# Side-chain swaps in a minibinder against prefoldin subunit beta

The target was the beta subunit of prefoldin, a molecular chaperone, from Candidatus Altarchaeota. Its site combined a pair of beta strands, the loop joining them and the flanking helices.

Target sequence: MEIPRQLQDKIAQFQEIQNQLQAIALQRQQFILQSRDIENALSELEKFEKGKIYESLGPIMIETTKEKSEKKLKEEKETLDARIKILEKQEKKLNEKLRELGEEIQSSIRGGGGLTAG

Starting 93-residue minibinder: SRARDRLNASTRIVLREAKEAGASKAVQRAIRNFGKQVPEVLRALEAGRDSIIILFDEDDEDEDEDDEDWRDVLAVILELVNLAKEVLREESQ

Predicted starting complex, target first:
Amino acid sequence: MEIPRQLQDKIAQFQEIQNQLQAIALQRQQFILQSRDIENALSELEKFEKGKIYESLGPIMIETTKEKSEKKLKEEKETLDARIKILEKQEKKLNEKLRELGEEIQSSIRGGGGLTAG
Amino acid sequence: SRARDRLNASTRIVLREAKEAGASKAVQRAIRNFGKQVPEVLRALEAGRDSIIILFDEDDEDEDEDDEDWRDVLAVILELVNLAKEVLREESQ
Repeated sequence: MEIPRQLQDKIAQFQEIQNQLQAIALQRQQFILQSRDIENALSELEKFEKGKIYESLGPIMIETTKEKSEKKLKEEKETLDARIKILEKQEKKLNEKLRELGEEIQSSIRGGGGLTAG
Repeated sequence: SRARDRLNASTRIVLREAKEAGASKAVQRAIRNFGKQVPEVLRALEAGRDSIIILFDEDDEDEDEDDEDWRDVLAVILELVNLAKEVLREESQ
């Protein structure tokens, strides 16, 4: 059975949006894990009273302070949390597009059987 | 997890080799402190963070350190962080 080109394009678009949604969901999940890890690190750092603090920065290690580390981690967390919100909005938008496109595809399948003899 | 077990094993080997080579107590203590933080280090790396914080408790630092071993300490901590990255890279294959 031949599928009309317009219906084929909608099905392809539906699959593309599914792929985008999966990628965005995975990215948001990774940012959530990073934000949670930062919370854990901040909790451990808050309890830390005396001793030395070292930080790996790519190929080097440096000595740092509690205050510098806390400030850096809080700023990173703010950025991650903002990115998570943006991705959540994108997920909602793509899910709505999937629902709408799925309805269009369903309608085209039903309507495609109604060719006018002529 | 396999990554944790492997890094713990590698850290024990590094400690044994440091003792056999006559490494300072500061270096040996740094390796032990890293070992206590293996879960936190791996969690940070798995989350995609490339900035790893190592905390040296006051209770572990006060013995017969004279001063100057900080370069050796930094070198061994960097080696251990690189081993952690290697373990995770191998787990992804």

All structures and outcomes here were predicted by computer, and none was checked in the laboratory.

In the starting design, which served as the first lead, the binder's strand paired with the target's through backbone hydrogen bonds to target Lys52, Tyr54 and Ser56. The binder's third helix covered target Tyr54, Pro59 and Met61, while its second helix and the following loop met target Gln34, Asp37 and Ile38.

## 1. Glycine in place of Ile53

Binder Ile53, in the strand, only grazed the target's Ile53, Tyr54, Ser69 and Leu73. When glycine was introduced, the predicted complex was weaker, and isoleucine stayed. The variant could not be placed reliably on the target. Glycine's flexibility may have loosened the pairing strand.

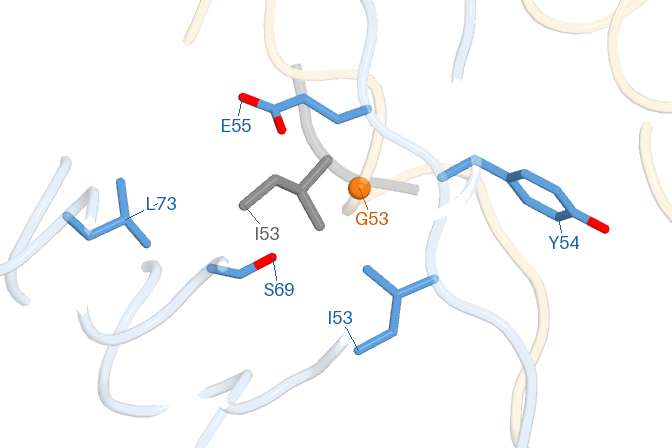
Glycine (orange) in place of Ile53 (gray), laid onto the earlier pose, with target Ile53, Tyr54, Glu55, Ser69 and Leu73 in blue. Here and below, any dashes link polar atoms that lie close in one sampled model; the text counts only contacts that most of the models share.

## 2. Serine in place of Ile52

The binder's strand residue Ile52 hydrogen-bonded through its backbone to target Ser56. The serine variant showed reduced predicted binding and was dropped. No dependable arrangement of the complex emerged. Serine offers the same backbone groups, but its small polar side chain probably supported the strand less well.

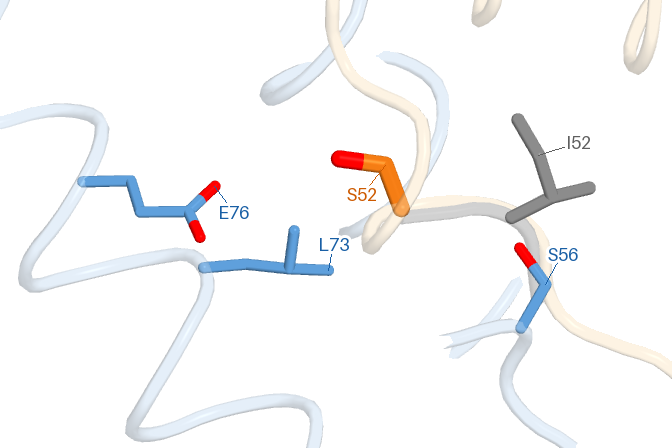
Serine in place of Ile52, laid onto the earlier pose beside target Ser56, Leu73 and Glu76.

## 3. Valine in place of Phe56

Further along the binder's strand, Phe56 paired with the backbone of target Lys52 and rested against target Tyr54. Valine here made a better predicted binder, which became the current lead.

Both contacts survived. Binder Arg43 gained a salt bridge to target Asp37, and binder Lys85 a hydrogen bond to the backbone of target Gly58. Binder Ala47 lost its hydrogen bond to target Gln34, Arg49 its bridge to target Asp37, and Leu78 its contact with target Pro59. Valine, branched at its beta carbon, favors strands and may have let the binder settle differently.

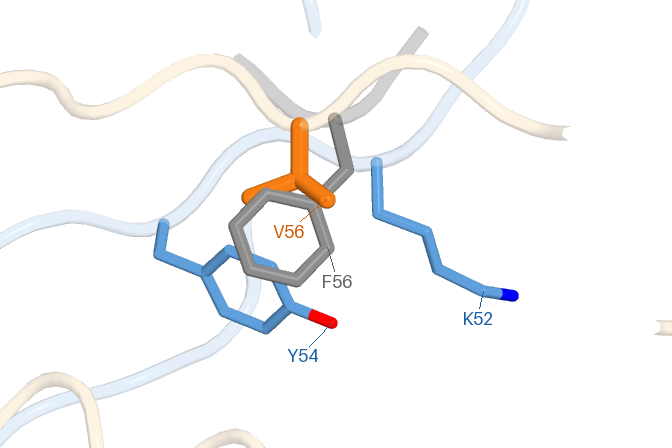
Valine in place of Phe56, with target Lys52 and Tyr54.

## 4. Lysine in place of Ile53

In the current lead, binder Ile53 lay against target Glu55. With lysine introduced, the modelled complex was far weaker, and the swap was discarded. The binder's placement was too uncertain to interpret. Since both glycine and lysine fared worse, this position probably needed a hydrophobic, strand-forming residue, despite the nearby negative charge.

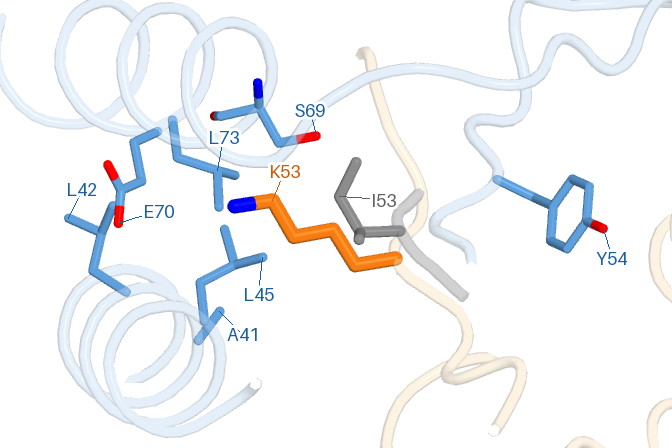
Lysine in place of Ile53, laid onto the earlier pose near target Leu42, Leu45, Tyr54, Glu70 and Leu73.

## 5. Tyrosine in place of Arg43

Arg43, on the binder's second helix, formed a salt bridge with target Asp37. The tyrosine variant showed poorer computed binding, so arginine remained. Its contacts could not be assigned with confidence. Losing the positive charge beside an acidic residue, or having to accommodate a rigid ring, could have been responsible.

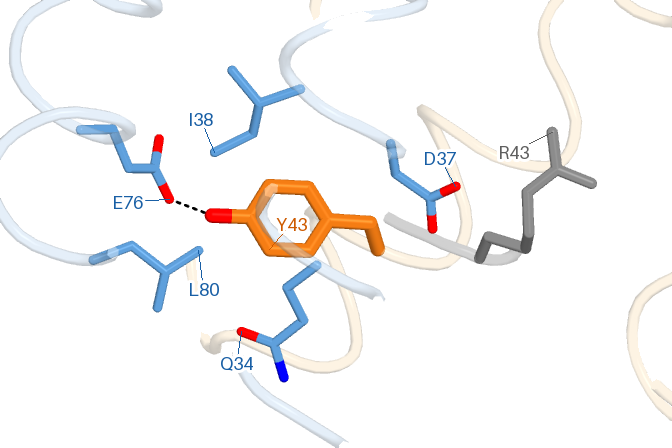
Tyrosine in place of Arg43, with target Gln34, Asp37, Ile38, Glu76 and Leu80.

## 6. Valine in place of Leu78

Leu78, on the binder's third helix, touched target Met61. Valine here brought no real change in predicted binding, and the current lead stood. Valine still reached Met61. Binder Trp70 gained contact with target Lys52 and a hydrogen bond to target Glu63, while binder Ile77 left target Tyr54, so gains and losses may have cancelled.

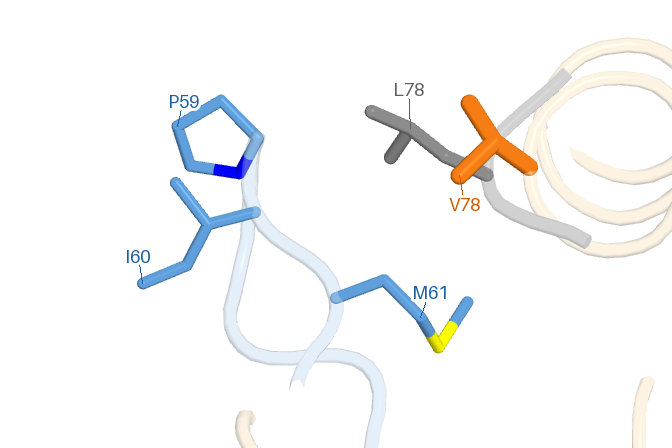
Valine in place of Leu78, with target Pro59, Ile60 and Met61.

## 7. Histidine in place of Ser51

Ser51, in the loop before the binder's strand, touched and hydrogen-bonded to target Glu55. When histidine was introduced, the predicted complex was about as tight, and serine was retained.

The ring lay against target Glu55 and Lys72 without that hydrogen bond. Binder Asp50 and Ile52 gained backbone hydrogen bonds to target Ser56, while binder Lys85 lost its bond to target Gly58, apparently an even exchange.

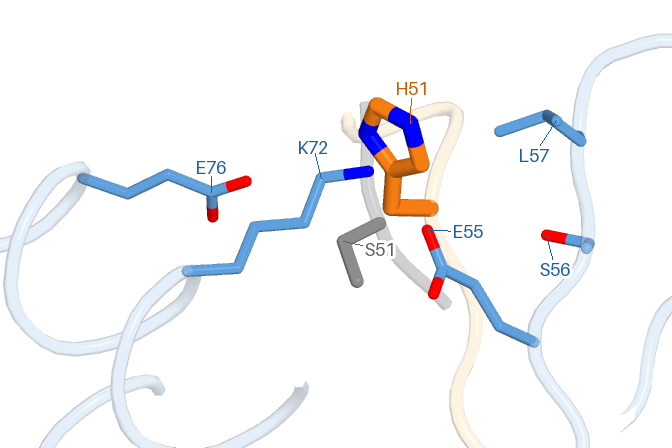
Histidine in place of Ser51, with target Glu55, Ser56 and Lys72.

## 8. Leucine in place of Ile77

Ile77, on the binder's third helix, sat against target Tyr54 and Met61. The leucine variant showed greatly improved predicted binding and became the current lead.

Leucine touched the same residues, so the contacts alone did not explain the gain. It generally suits helices better than isoleucine, and its branch, further from the backbone, may have fitted this hydrophobic patch more closely.

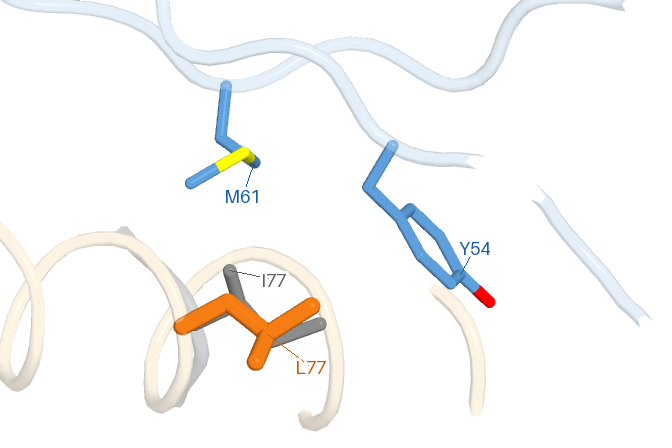
Leucine in place of Ile77, with target Tyr54 and Met61.

## 9. Aspartate in place of Leu78

Binder Leu78 now leaned on target Pro59 and Ile60. Aspartate here left computed binding essentially unchanged and was not adopted. It touched target Met61, while binder Ala47 reached target Leu33 and binder Arg49 reached target Gln34. Tolerance of both valine and a charged residue suggested a partly exposed position at the rim of the interface.

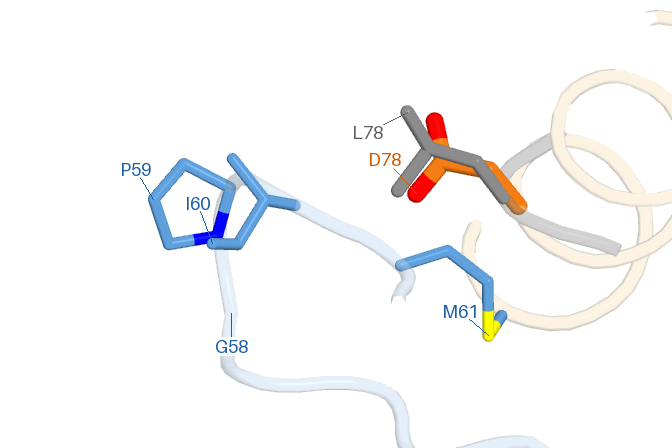
Aspartate in place of Leu78, with target Gly58, Pro59, Ile60 and Met61.

## 10. Methionine in place of Leu74

Leu74, on the binder's third helix, contacted target Tyr54, Met61 and Ile62. With methionine introduced, the modelled complex was much the same in strength, and leucine stayed. The flexible hydrophobic chain covered the same residues, probably doing the same job. Added contacts from binder Ala47 to target Leu33 and binder Leu78 to target Met61 brought no evident benefit.

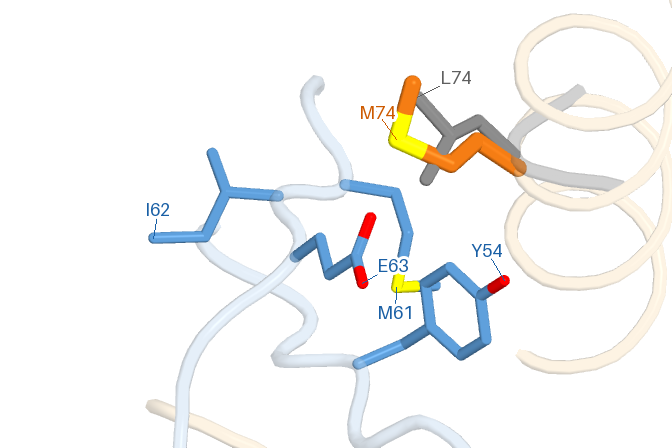
Methionine in place of Leu74, with target Tyr54, Met61, Ile62 and Glu63.

## 11. Methionine in place of Arg49

The binder's loop residue Arg49 touched target Ile38. The methionine variant showed about the same predicted binding and was set aside.

Methionine spread across target Gln34, Asp37 and Ile38. Binder Ala44 and Gly48 gained backbone hydrogen bonds to target Asp37 and Gln34 respectively, and binder Ala47 met target Leu33. Binder Val81 lost target Ser56, perhaps offsetting these additions.

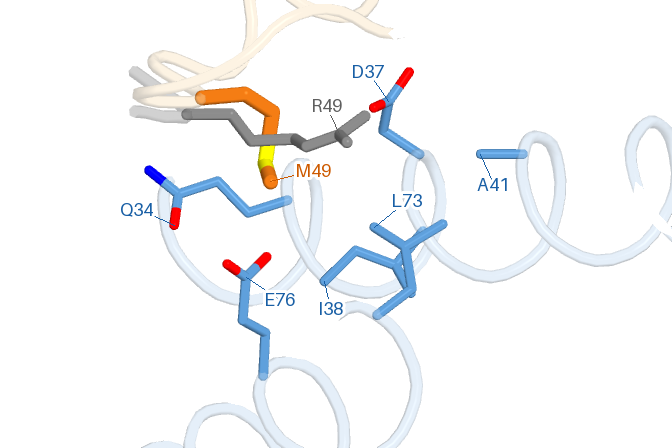
Methionine in place of Arg49, with target Gln34, Asp37 and Ile38.

## 12. Isoleucine in place of Leu74

Binder Leu74 still covered target Tyr54, Met61 and Ile62. Isoleucine here made no appreciable difference to expected binding, and the current lead held. It kept Tyr54 and Met61 but lost Ile62, while binder Leu78 picked up target Met61. As with methionine, hydrophobic character seemed to matter more than exact shape.

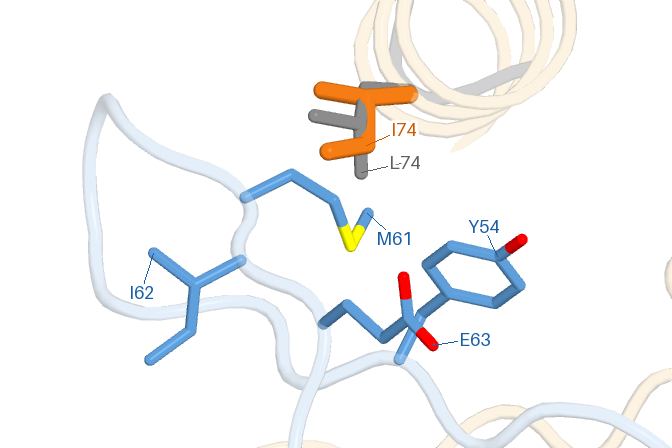
Isoleucine in place of Leu74, with target Tyr54, Met61, Ile62 and Glu63.

## 13. Arginine in place of Trp70

Trp70, on the binder's third helix, had no lasting contact with the target. When arginine was introduced, the predicted complex was tighter, and this design became the current lead.

Arginine formed a salt bridge with target Glu63. Elsewhere, binder Ala47 gained a backbone hydrogen bond to target Gln30 and contact with target Leu33, and binder Gly48 a backbone hydrogen bond to target Gln34. The likeliest reason for the improvement was the new charge pair bordering the hydrophobic patch.

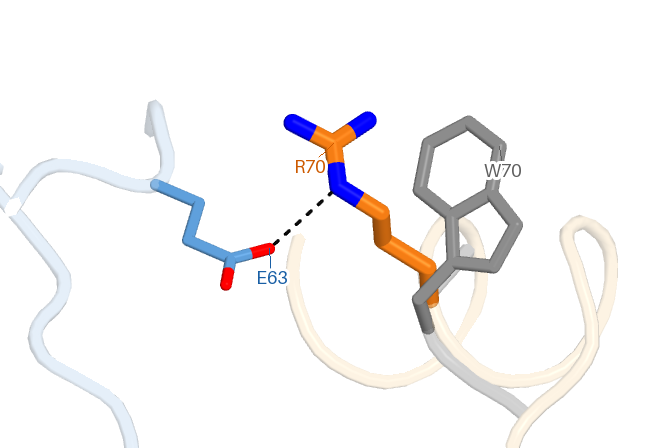
Arginine in place of Trp70, with target Glu63.

## 14. Leucine in place of Ser10

Ser10, on the binder's first helix, made no persistent contact with the target. The leucine variant showed practically unchanged computed binding and was not kept. Leucine did not engage the target either, presumably because the position lay outside the interface.

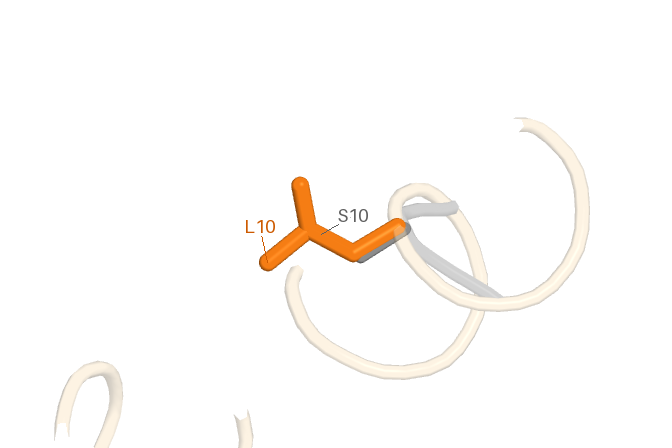
Leucine in place of Ser10, with no target residue near enough to draw.

## 15. Leucine in place of Ala44

Ala44, on the binder's second helix, just brushed target Asp37. Leucine here made a worse predicted binder, so alanine remained.

Leucine pressed against Asp37, binder Ile53 reached target Leu73, and binder Glu40 moved clear of the like-charged target Glu44. However, binder Ala47 lost its hydrogen bond to target Gln30 and its contact with target Leu33. The added bulk may have pushed the end of the helix away.

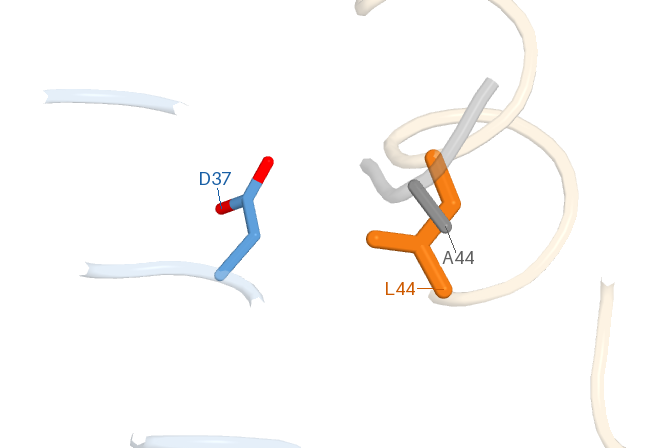
Leucine in place of Ala44, with target Asp37.

## 16. Valine in place of Ile52

Binder Ile52 touched target Ser56 and paired with its backbone. When valine was introduced, the complex was predicted to be about as tight, and isoleucine stayed.

The pairing persisted, although binder Ala47 and Glu58 lost backbone hydrogen bonds to target Gln30 and Lys50 respectively. Unlike serine, valine is hydrophobic and beta-branched, which probably preserved the strand.

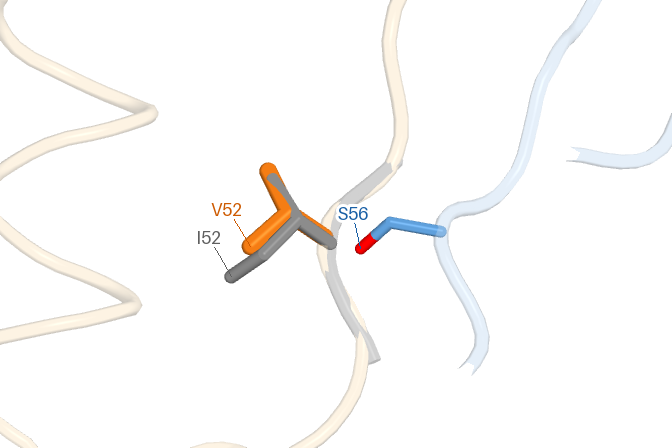
Valine in place of Ile52, with target Ser56.

## 17. Valine in place of Glu65

Glu65, in the binder's acidic loop, formed a salt bridge with target Lys52. The valine variant showed little change in predicted binding and was not carried forward. Valine had no consistent partner on the target. The lost bridge may have contributed little, as is common in mobile, water-exposed loops.

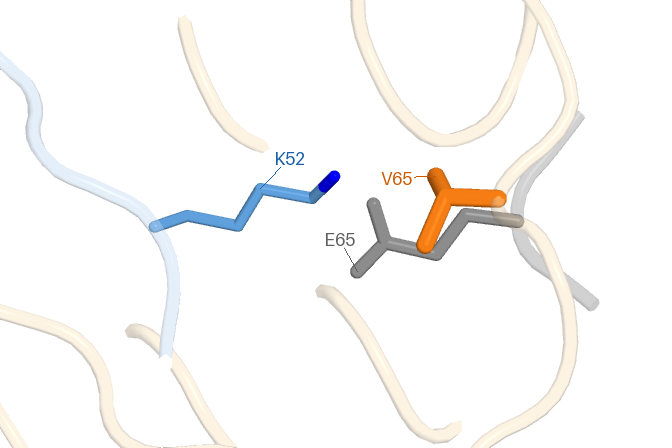
Valine in place of Glu65, with target Lys52.

## What the predictions favored

The best design overall was design 13, with valine in place of Phe56, leucine in place of Ile77 and arginine in place of Trp70. It was predicted to bind far better than the start, and its interface was modelled with confidence.

Final sequence: SRARDRLNASTRIVLREAKEAGASKAVQRAIRNFGKQVPEVLRALEAGRDSIIILVDEDDEDEDEDDEDRRDVLAVLLELVNLAKEVLREESQ

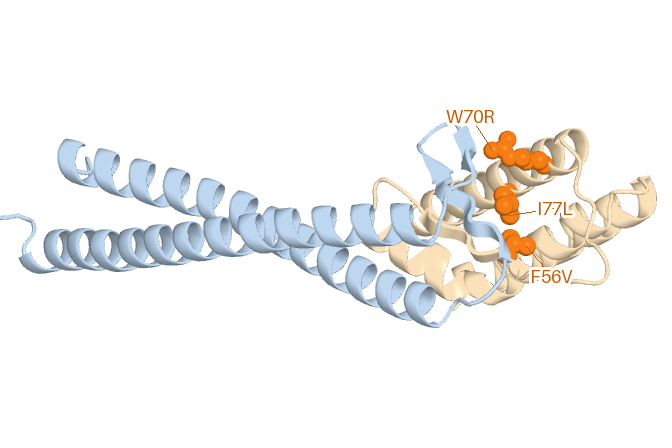
The final complex, with the target pale blue, the binder pale orange and side chains that differ from the start as orange spheres.

The predictions favored a binder strand whose positions 52, 54 and 56 paired with the backbones of target Ser56, Tyr54 and Lys52. Hydrophobic, beta-branched side chains suited it: isoleucine or valine at 52, isoleucine at 53 and valine at 56.

On the binder's third helix, they favored hydrophobic cover for target Tyr54 and Met61, with leucine much preferred to isoleucine at 77, and leucine, methionine or isoleucine at 74. Arginine at binder position 70 complemented target Glu63. On the second helix, they favored keeping Arg43 and the small Ala44, with binder Ala47 and Gly48 close to the target's helix. Binder positions 10, 49, 51, 65 and 78 tolerated the swaps tried.

The choices to avoid, by these predictions, were serine at binder position 52, glycine or lysine at 53, tyrosine at 43 and a side chain as bulky as leucine at 44.